Edits to an antibody Fv against a Halorubrum winged helix-turn-helix protein

The target was a winged helix-turn-helix domain-containing protein from Halorubrum.

Target sequence: MRRSGDWMVLVDDRVLEYLREKETGSPTEMMNEGPIRYSSQYIGRRCKKLEEEELVRHLGNGVYAITKDGEAYLEGRLDTEN

Starting Fv, numbered sequentially along each chain: VH: QVQLVQSGAEVKKPGSSVKVSCKASGGTISKNLISWVRQAPGQGLEWMGWIFQELDLKNYAQKFQGRVIITADESSNTAYMELNSLKSEDTAVYYCAKNVNIDDEDDDDDDVSTFPIWGQGTMVTVSS VL: DIVLTQTPLSLPVSLGDQASISCRSSQSDQSLSLSDSLHWYLQKPGQSPKLLIYKVSNRLSGVPDRFSGSGSGTDFTLKISRVEAEDLGVYFCSQSDGGLKQTFGAGTKLELK

Folding the sequences together gives this model.
Amino acid sequence: MRRSGDWMVLVDDRVLEYLREKETGSPTEMMNEGPIRYSSQYIGRRCKKLEEEELVRHLGNGVYAITKDGEAYLEGRLDTEN
Amino acid sequence: QVQLVQSGAEVKKPGSSVKVSCKASGGTISKNLISWVRQAPGQGLEWMGWIFQELDLKNYAQKFQGRVIITADESSNTAYMELNSLKSEDTAVYYCAKNVNIDDEDDDDDDVSTFPIWGQGTMVTVSS
Amino acid sequence: DIVLTQTPLSLPVSLGDQASISCRSSQSDQSLSLSDSLHWYLQKPGQSPKLLIYKVSNRLSGVPDRFSGSGSGTDFTLKISRVEAEDLGVYFCSQSDGGLKQTFGAGTKLELK
């Protein structure tokens, strides 16, 4: 069971799930290829927040990858509350 | 300021291997994407692959899959590119490049830009 | 994989001329933001490539304003409004996909007539 902090929104889980499956991805790819039907701009803001919390890493050119902490969150091994 | 310094020129025989080093003097190799690109004499640039060591991620160009090994050593802040089973057509200048983020305050806050910082290049000559 | 086609491959000019270099991407998939990764480089003899323009149209700090980039979709252009001797060399476009696989154009040699 995932333990989500108050700062997290549902899109964050969908972003992390996308990156776990695809290894890498941009907000534009997530908008067009994933189940997430938000703007790439909004997804990009969530990616920046997720990176501040060290759940993803920016690789370059707007492309992100999930970190070990991001994987741990998805598996219920990390609590992001606070 | 980040600076990438590569190992010196090498002359190799067909069938042998070469390992080129790329040392960063500022910034961290393991926490940045490091790319390898080569340029045969009088020719264009050809991407070989990249490494992002922190996340244990690599991507090789299909042409080099099975012949190229890209690694990094955090303790020496150095990336390496090894090319095996060398042929005369592997004669080229080999470059490393490190992506750095541009903090683009004039653009939309949702966009992230990067550009590479290049090493000086390493000439590898494969001749019999 | 992306293929970048540059035209012309050789561009002879006189100093003071306007120069225009085209880069066409084989990737037309709108699911990727190709403008985030379309860059222009200048390489002078014996040197590594130097970035001039990033994200289609943004000049890197220190690049003269006579350089401008434009384009969208699959068609991109680098213009030099008044060519100077220091502008001579080989120009490359580059683009990367969502897996950060890089592709380079074959290059355009800007040279004196």
């Amino acid at each position: 069971m995932r333990r989500s902090g108050d700062w997290m929104v549902l899109v964050d889980d969908r972003v992390l799930e996308y990156l776990r499956e695809k290894e890498t991805g941009s907000p534009t790819e997530m908008m067009n290829e994933g189940p997430i039907r938000y703007s790439s701009q909004y997804i990009g803001r969530r990616c920046k927040k997720l990176e501040e919390e060290e759940l993803v890493r920016h690789l370059g050119n707007g492309v992100y990858a999930i970190t070990k902490d991001g994987e741990a969150y998805l598996e219920g091994r990390l609590d992001t509350e606070n | 300021q980040v600076q990438l310094v590569q190992s010196g020129a090498e002359v190799k025989k067909p069938g042998s291997s070469v390992k080129v080093s790329c040392k960063a003097s500022g910034g961290t190799i393991s926490k940045n994407l490091i790319s390898w690109v080569r340029q045969a004499p009088g020719q264009g640039l050809e991407w070989m692959g990249w490494i992002f060591q922190e996340l244990d991620l690599k991507n090789y160009a299909q042409k080099f899959q099975g012949r190229v090994i890209i690694t990094a050593d955090e303790s020496s802040n150095t990336a390496y590119m090894e090319l095996n089973s060398l042929k005369s057509e592997d004669t080229a200048v080999y470059y490393c490049a490190k992506n750095v983020n541009i903090d683009d305050e004039d653009d939309d806050d949702d966009d992230v830009s990067t550009f590479p910082i290049w090493g000086q290049g390493t000439m590898v000559t494969v001749s019999s | 994989d992306i293929v970048l086609t540059q035209t012309p491959l050789s561009l002879p000019v006189s100093l003071g001329d306007q120069a225009s270099i085209s880069c066409r991407s084989s990737q037309s998939d709108q699911s990727l933001s190709l403008s985030d990764s379309l860059h222009w480089y200048l390489q002078k003899p014996g040197q590594s490539p130097k970035l001039l323009i990033y994200k289609v149209s943004n000049r890197l700090s220190g690049v003269p304003d006579r350089f401008s980039g434009s384009g969208s979709g699959t068609d991109f252009t680098l213009k030099i409004s008044r060519v100077e001797a220091e502008d001579l060399g080989v120009y490359f476009c580059s683009q990367s996909d969502g897996g950060l696989k890089q592709t380079f154009g074959a290059g355009t040699k800007l040279e004196l007539k």

All structures were predicted, and every statement about binding rests on computed assessment of their interfaces rather than on measurement.

Design 1 made the edits light S37->F and D97->N. Light S37 in CDR-L1 had rested against target N61, while light D97 had no persistent contact. The design ranked better and became the current lead, carrying both edits forward. Light F37 also packed on target N61, and the Fv shifted, so that heavy D111 and S113 gained backbone hydrogen bonds to that asparagine while heavy D110 lost its salt bridge to target R45. Fuller engagement of the asparagine probably outweighed the loss, although neither edit was tested alone.

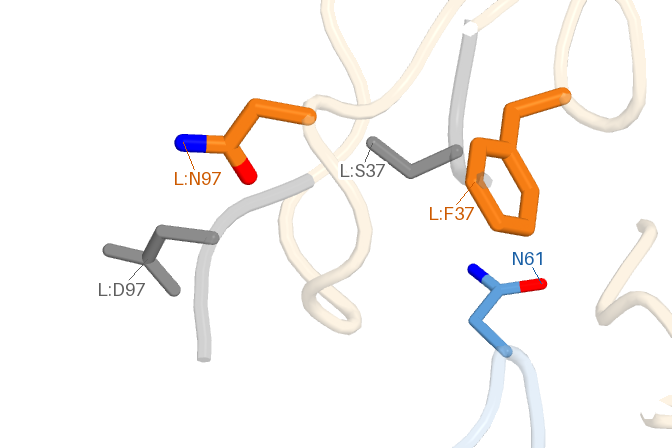
Light S37->F and D97->N with target N61, showing old side chains in gray, new ones in orange and the target in blue. These views use one predicted model apiece and draw its polar contacts as dashes; the description keeps to bonds found in a majority of the models.

Design 2 combined heavy F52->L, L57->N, D108->N and S113->G. The original residues had, respectively, packed on target L59, packed on E23, grazed K48 and made a backbone hydrogen bond to N61. Computed binding fell sharply from the current lead. Heavy L52 lay against target R57 and L59, heavy N57 bonded to the target E23 backbone, and heavy G113 kept the backbone bond. These contacts explained little, though glycine may have loosened CDR-H3.

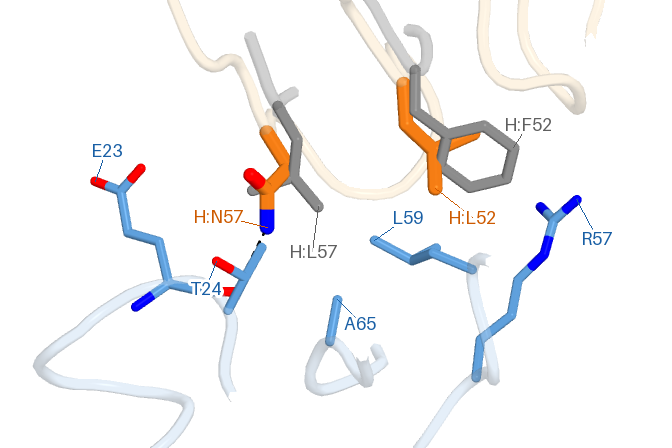
Heavy L57->N and F52->L with target E23, T24, R57, L59 and A65.

Design 3 introduced heavy S113->E, at the serine bonded to target N61, and light G98->L, at a glycine that skimmed target N61 and V63. It ranked worse than the current lead. Light L98 reached target E29, but the Fv moved, and heavy positions 111 and 113 lost their backbone bonds to target N61. One or both larger side chains may have crowded this loop.

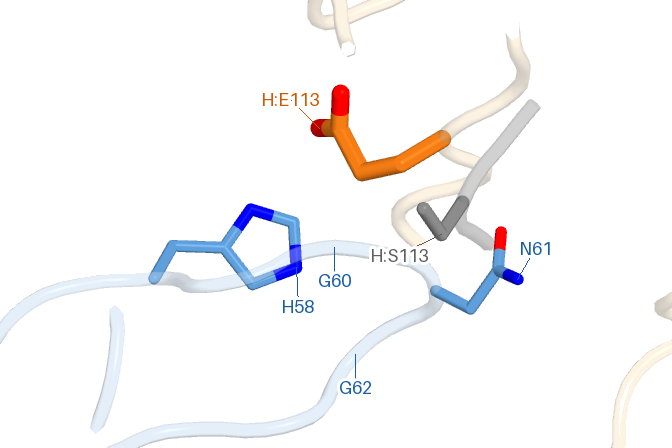
Heavy S113->E with target H58, G60, N61 and G62, the old binder superposed on the new pose.

Design 4 carried heavy L57->D, D110->L and S113->R with light G98->L. Heavy L57 and S113 had engaged target E23 and N61, respectively, and the other two had made only glancing contacts. The edits were predicted to impair binding severely. No reliable placement of the Fv emerged, so new contacts could not be assigned. Repulsion between the aspartate and target E23 was one possible contributor.

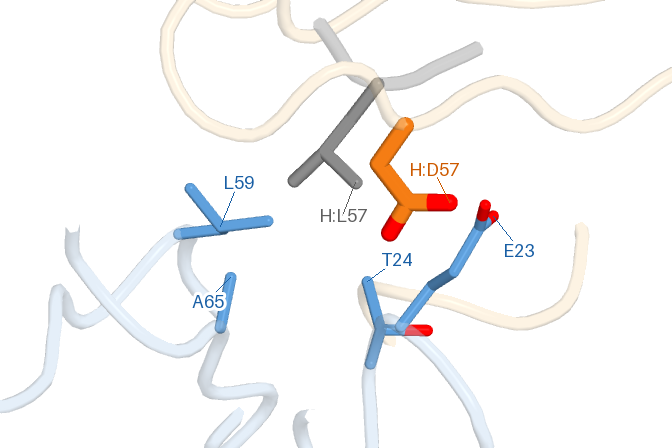
Heavy L57->D with target E23, T24, L59 and A65, the variant superposed on the earlier pose.

Design 5 paired heavy L55->S with light F37->L, replacing residues that lay against target R57 and N61, respectively. It was expected to be a weaker binder than the current lead. Heavy S55 hydrogen-bonded to the target I66 backbone, and light L37 still met target N61. Both side chains were smaller, and the new bond perhaps did not repay the lost nonpolar surface.

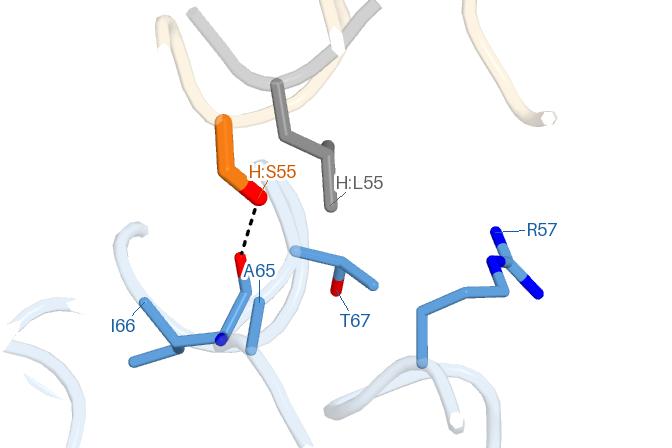
Heavy L55->S with target R57, A65, I66 and T67.

Design 6 comprised heavy L33->P and light L32->S, G99->K and Q102->E. Light G99 had made a backbone bond to target N61, which light Q102 brushed; heavy L33 had grazed target L59, and light L32 had no regular partner. Computed binding was essentially unchanged, and the current lead stayed. Light K99 formed a salt bridge with target E29, while the other new residues made no lasting contact. The bridge may have done little more than offset the cost of desolvating its charges.

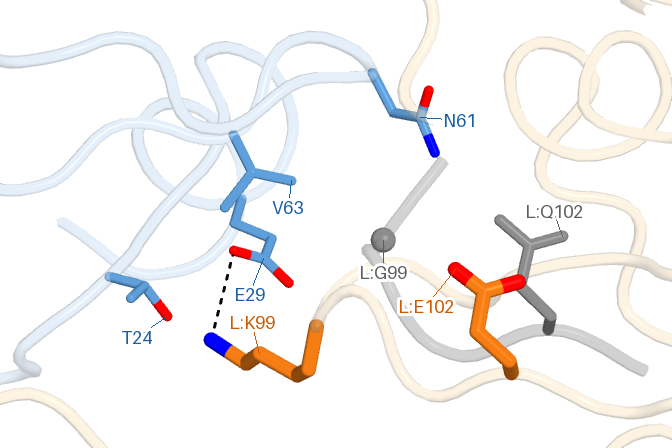
Light G99->K and Q102->E with target T24, E29, N61 and V63.

Design 7 repeated heavy L33->P and light G99->K, adding heavy V100->E and light L60->F at positions without persistent target contact. It ranked worse than the current lead. Light K99 again paired with target E29 and also bonded to the target T24 backbone, so the contacts did not explain the decline. Comparison with design 6 suggested an indirect cost from the added edits, perhaps through CDR-H3 conformation.

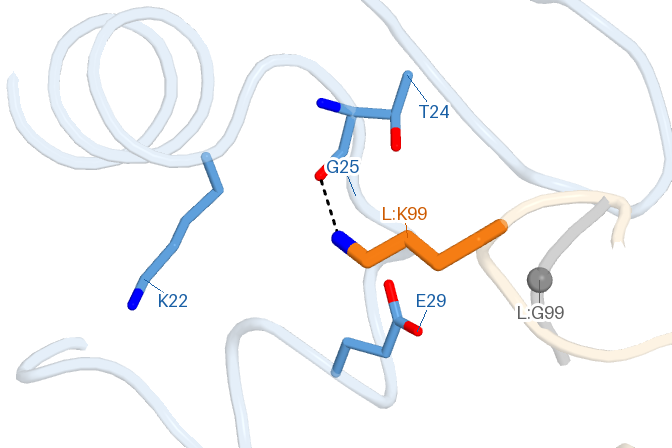
Light G99->K with target K22, T24, G25 and E29, the old binder superposed on the new pose.

Design 8 made heavy F52->I and L57->V in CDR-H2, where the old residues had covered target L59 and E23, respectively. It ranked level with the current lead and was not adopted. Heavy I52 maintained packing on target L59, heavy V57 only skimmed target E23, T24 and A65, and heavy L55 settled against target T67. This patch apparently tolerated smaller side chains that remained hydrophobic.

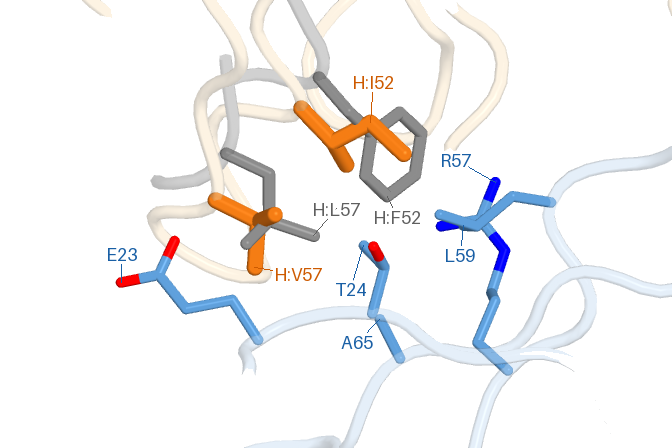
Heavy L57->V and F52->I with target E23, T24, R57, L59 and A65.

In design 9, heavy L33->A and D109->L replaced residues in marginal contact with target L59 and K48, respectively. The pair was predicted to destabilize the complex. Heavy L109 lay against target Q41 and K48, but heavy A33 had no stable contact, and light L100 no longer packed on target V63. Leucine on a polar patch may have been poor compensation for that hydrophobic contact.

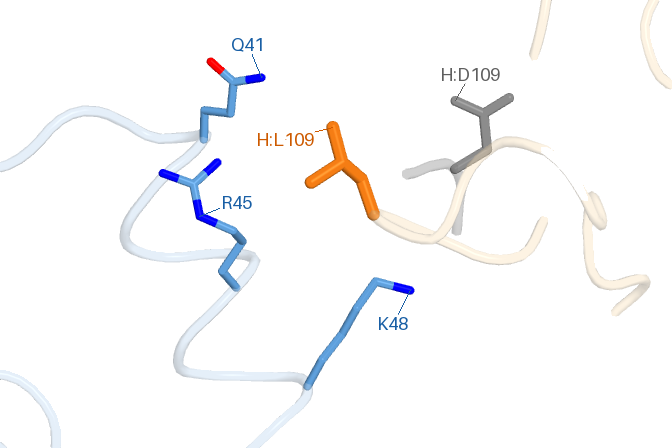
Heavy D109->L with target Q41, R45 and K48.

Design 10 combined heavy W50->Y, D108->G and D111->M with light G99->N. Heavy D111 and light G99 had made backbone bonds to target N61, while heavy W50 had brushed target T24 and L59, and heavy D108 target K48. Computed binding went down. Heavy M111 kept its backbone bond and added packing on target H58, but light N99 lost its bond, heavy Y50 and G108 had no regular partners, and heavy L57 left target E23. Together, these losses may have masked any benefit from methionine.

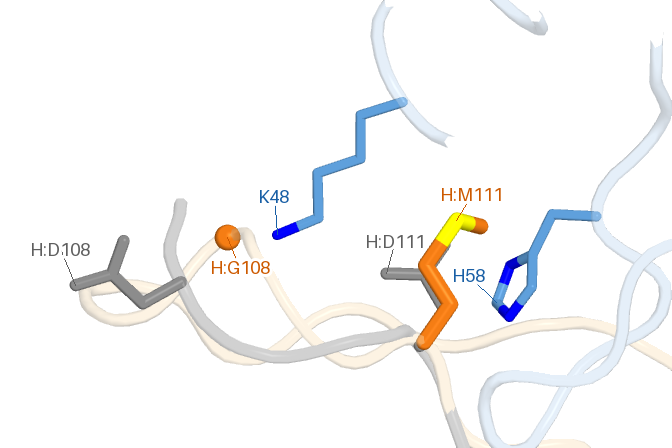
Heavy D111->M and D108->G with target K48 and H58.

Design 11 introduced heavy D110->L, at the fringe of target K48, and light G99->R, at the glycine bonded to target N61. Predicted binding held about steady, and the current lead was retained. Light R99 hydrogen-bonded to target T24, including its backbone, and heavy L110 found no lasting partner. One polar interaction seemed to have been traded for another of similar worth.

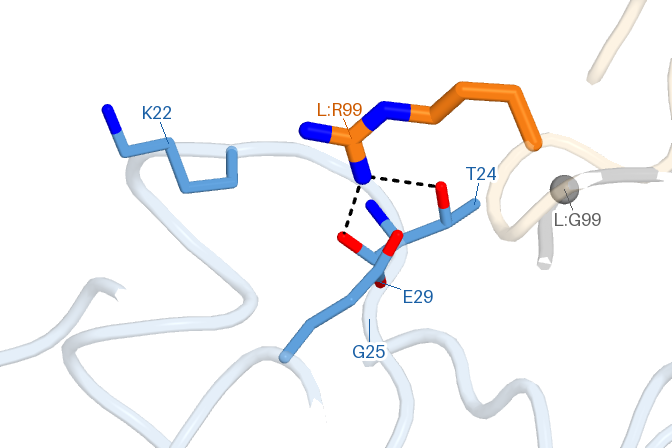
Light G99->R with target K22, T24, G25 and E29, the old binder superposed on the new pose.

Design 12 carried heavy F52->Y and light F37->W, S96->K and L100->N. Heavy F52 had rested on target L59, light F37 and S96 had engaged target N61, and light L100 had spanned target L59, G60, N61 and V63. The design ranked far worse than the current lead. In a shifted pose, light N100 packed only on target V63, light W37 disengaged, and heavy D111 lost its backbone bond, although heavy Y52 and light K96 kept their partners. Removing leucine from a largely nonpolar patch was a plausible cause.

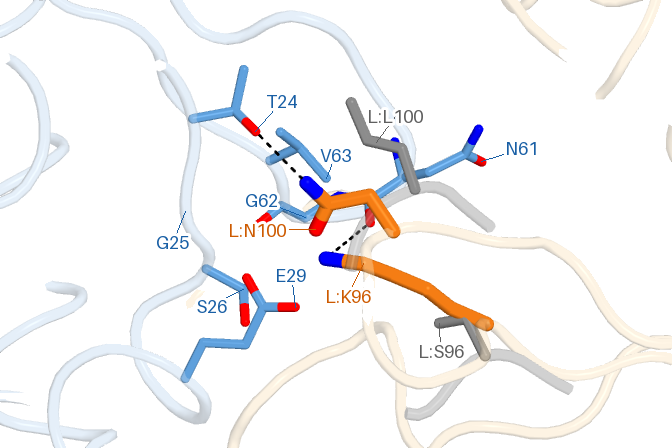
Light L100->N and S96->K with target T24, E29, N61 and V63, the old binder superposed on the new pose.

Design 13 paired heavy N101->D, at a residue hydrogen-bonded to the target L59 backbone, with light L100->Q, at the leucine covering target L59, G60, N61 and V63. It was expected to be a much weaker binder. Light Q100 still touched target V63 but bonded to target T24 and E29, and heavy D101 merely grazed target H58. The Fv moved, and target N61 lost its bonds to heavy D111 and S113 and its packing with light F37. The resemblance to design 12 suggested that the leucine helped set the pose.

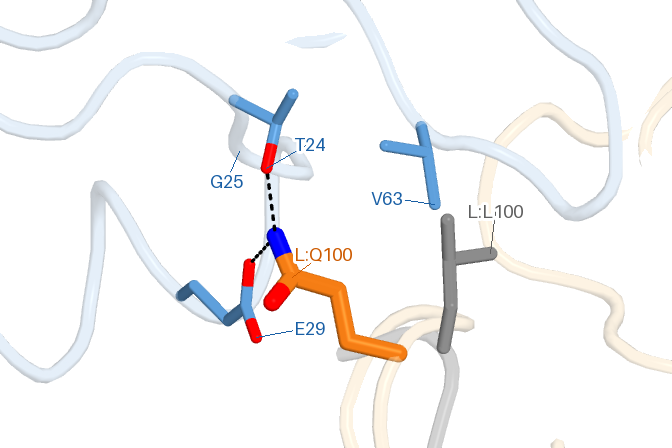
Light L100->Q with target T24, G25, E29 and V63, the old binder superposed on the new pose.

Design 14 comprised heavy D110->E and S113->E with light L32->N and S96->D. Both serines had bonded to target N61, heavy D110 had brushed target K48, and light L32 had no regular partner. The edits were predicted to impair binding. Light D96 preserved its hydrogen bond, but the other new residues made no persistent contact. As in design 3, glutamate at heavy 113 came with loss of that position's backbone bond, a likely contributor.

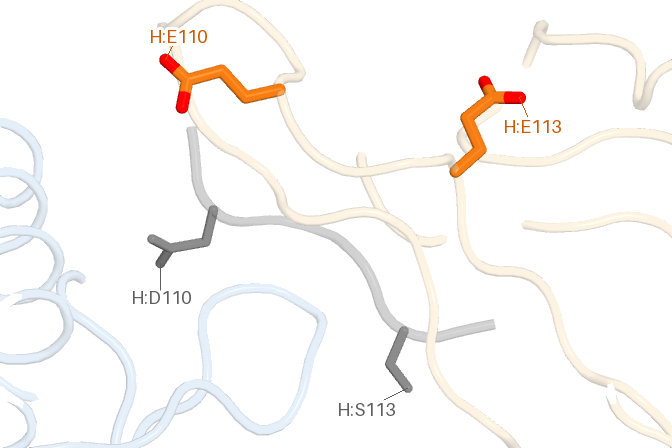
Heavy S113->E and D110->E, the old binder superposed on the new pose, with no target residue near enough to draw.

Design 15 made heavy L57->F and D108->N with light G98->A and G99->L. Heavy L57 had packed on target E23 and light G99 had bonded to target N61, while the other two touched the target only faintly. Computed binding dropped below that of the current lead. Heavy F57 lay on target T24, L59 and A65 instead, heavy N108 and light A98 remained marginal, and light L99 disengaged. The contacts gave no clear cause, though replacing adjacent glycines may have strained CDR-L3.

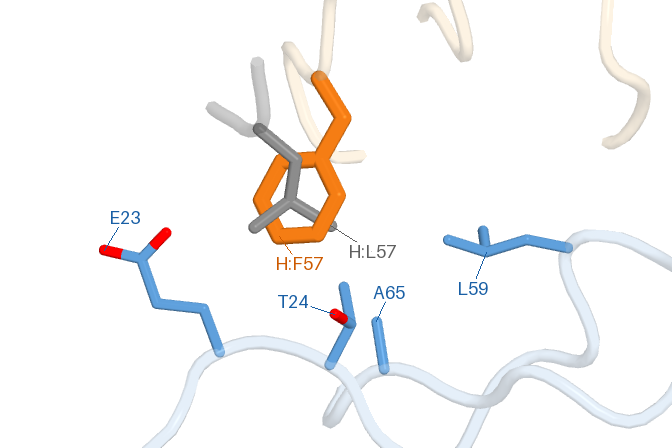
Heavy L57->F with target E23, T24, L59 and A65.

Design 16 combined heavy L57->R and D108->W with light L32->T and L100->H. Of the old residues, heavy L57 on target E23 and light L100 around target L59 and V63 had made the substantial contacts. The edits were predicted to destabilize the complex greatly. Heavy R57 and W108 met target T24 and R45, respectively, and light H100 bonded to target E29 while leaving target L59. The pose changed, and target N61 lost the same partners as in design 13, again implicating replacement of light L100.

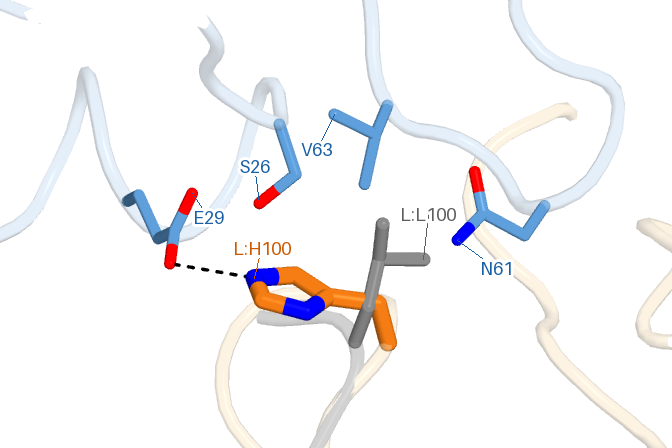
Light L100->H with target S26, E29, N61 and V63, the old binder superposed on the new pose.

Design 17 carried heavy K31->R, N101->L and D111->V with light G98->T. Heavy K31 had no persistent contact, heavy N101 and D111 had bonded to the backbones of target L59 and N61, respectively, and light G98 had skimmed target N61 and V63. Computed binding went up, and this design became the current lead. Heavy R31 formed a salt bridge with target E54 and lay against target R57 despite their like charges. Heavy V111 kept the backbone bond while packing on target H58, and light T98 hydrogen-bonded to target E29. These gains together probably outweighed the bonds lost at heavy 101 and light 99, though no single edit could be credited.

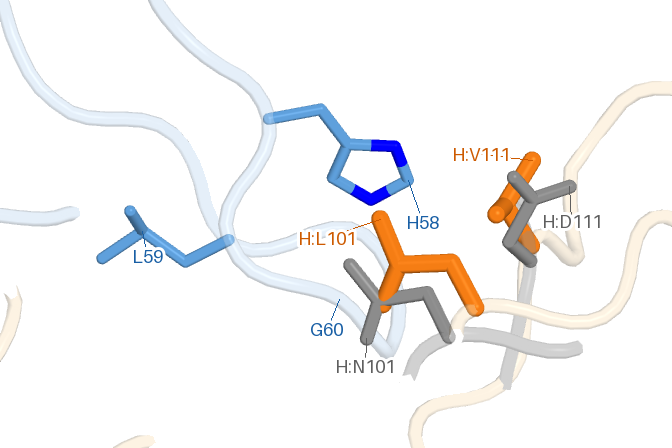
Heavy D111->V and N101->L with target H58, L59 and G60.

Design 17, which included the edits of design 1, was the best overall and ranked far better than the starting Fv, with a confidently predicted interface.

Final sequence: VH: QVQLVQSGAEVKKPGSSVKVSCKASGGTISRNLISWVRQAPGQGLEWMGWIFQELDLKNYAQKFQGRVIITADESSNTAYMELNSLKSEDTAVYYCAKNVLIDDEDDDDDVVSTFPIWGQGTMVTVSS VL: DIVLTQTPLSLPVSLGDQASISCRSSQSDQSLSLSDFLHWYLQKPGQSPKLLIYKVSNRLSGVPDRFSGSGSGTDFTLKISRVEAEDLGVYFCSQSNTGLKQTFGAGTKLELK

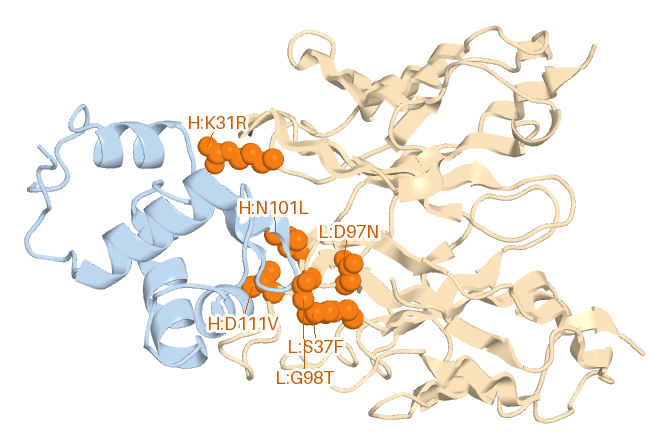
The whole final complex, with the target pale blue, the binder pale orange and side chains differing from the start as orange spheres.

Overall, the predictions favored a binder that enclosed the target N61 loop and covered its flanking strands with hydrophobic side chains. That meant leucine at light 100 against target L59, N61 and V63, phenylalanine at light 37 against target N61, and backbone bonds to that asparagine from heavy 111 and 113, where valine and serine also packed on target H58 and G60. In CDR-H2, they favored nonpolar residues at heavy 52, 55 and 57, alongside the salt bridge from heavy E54 to target R57. Arginine at heavy 31 and threonine at light 98 supplied partners for target E54 and E29.

Because edits always came in groups, the features to avoid were inferred from recurring patterns. The predictions disfavored designs with polar residues at light 100, polar or charged residues at heavy 57, or glycine or long charged side chains at heavy 113. Added polar contacts alone were not enough, and the favored designs gained contacts while holding the heavy-chain backbone against target N61.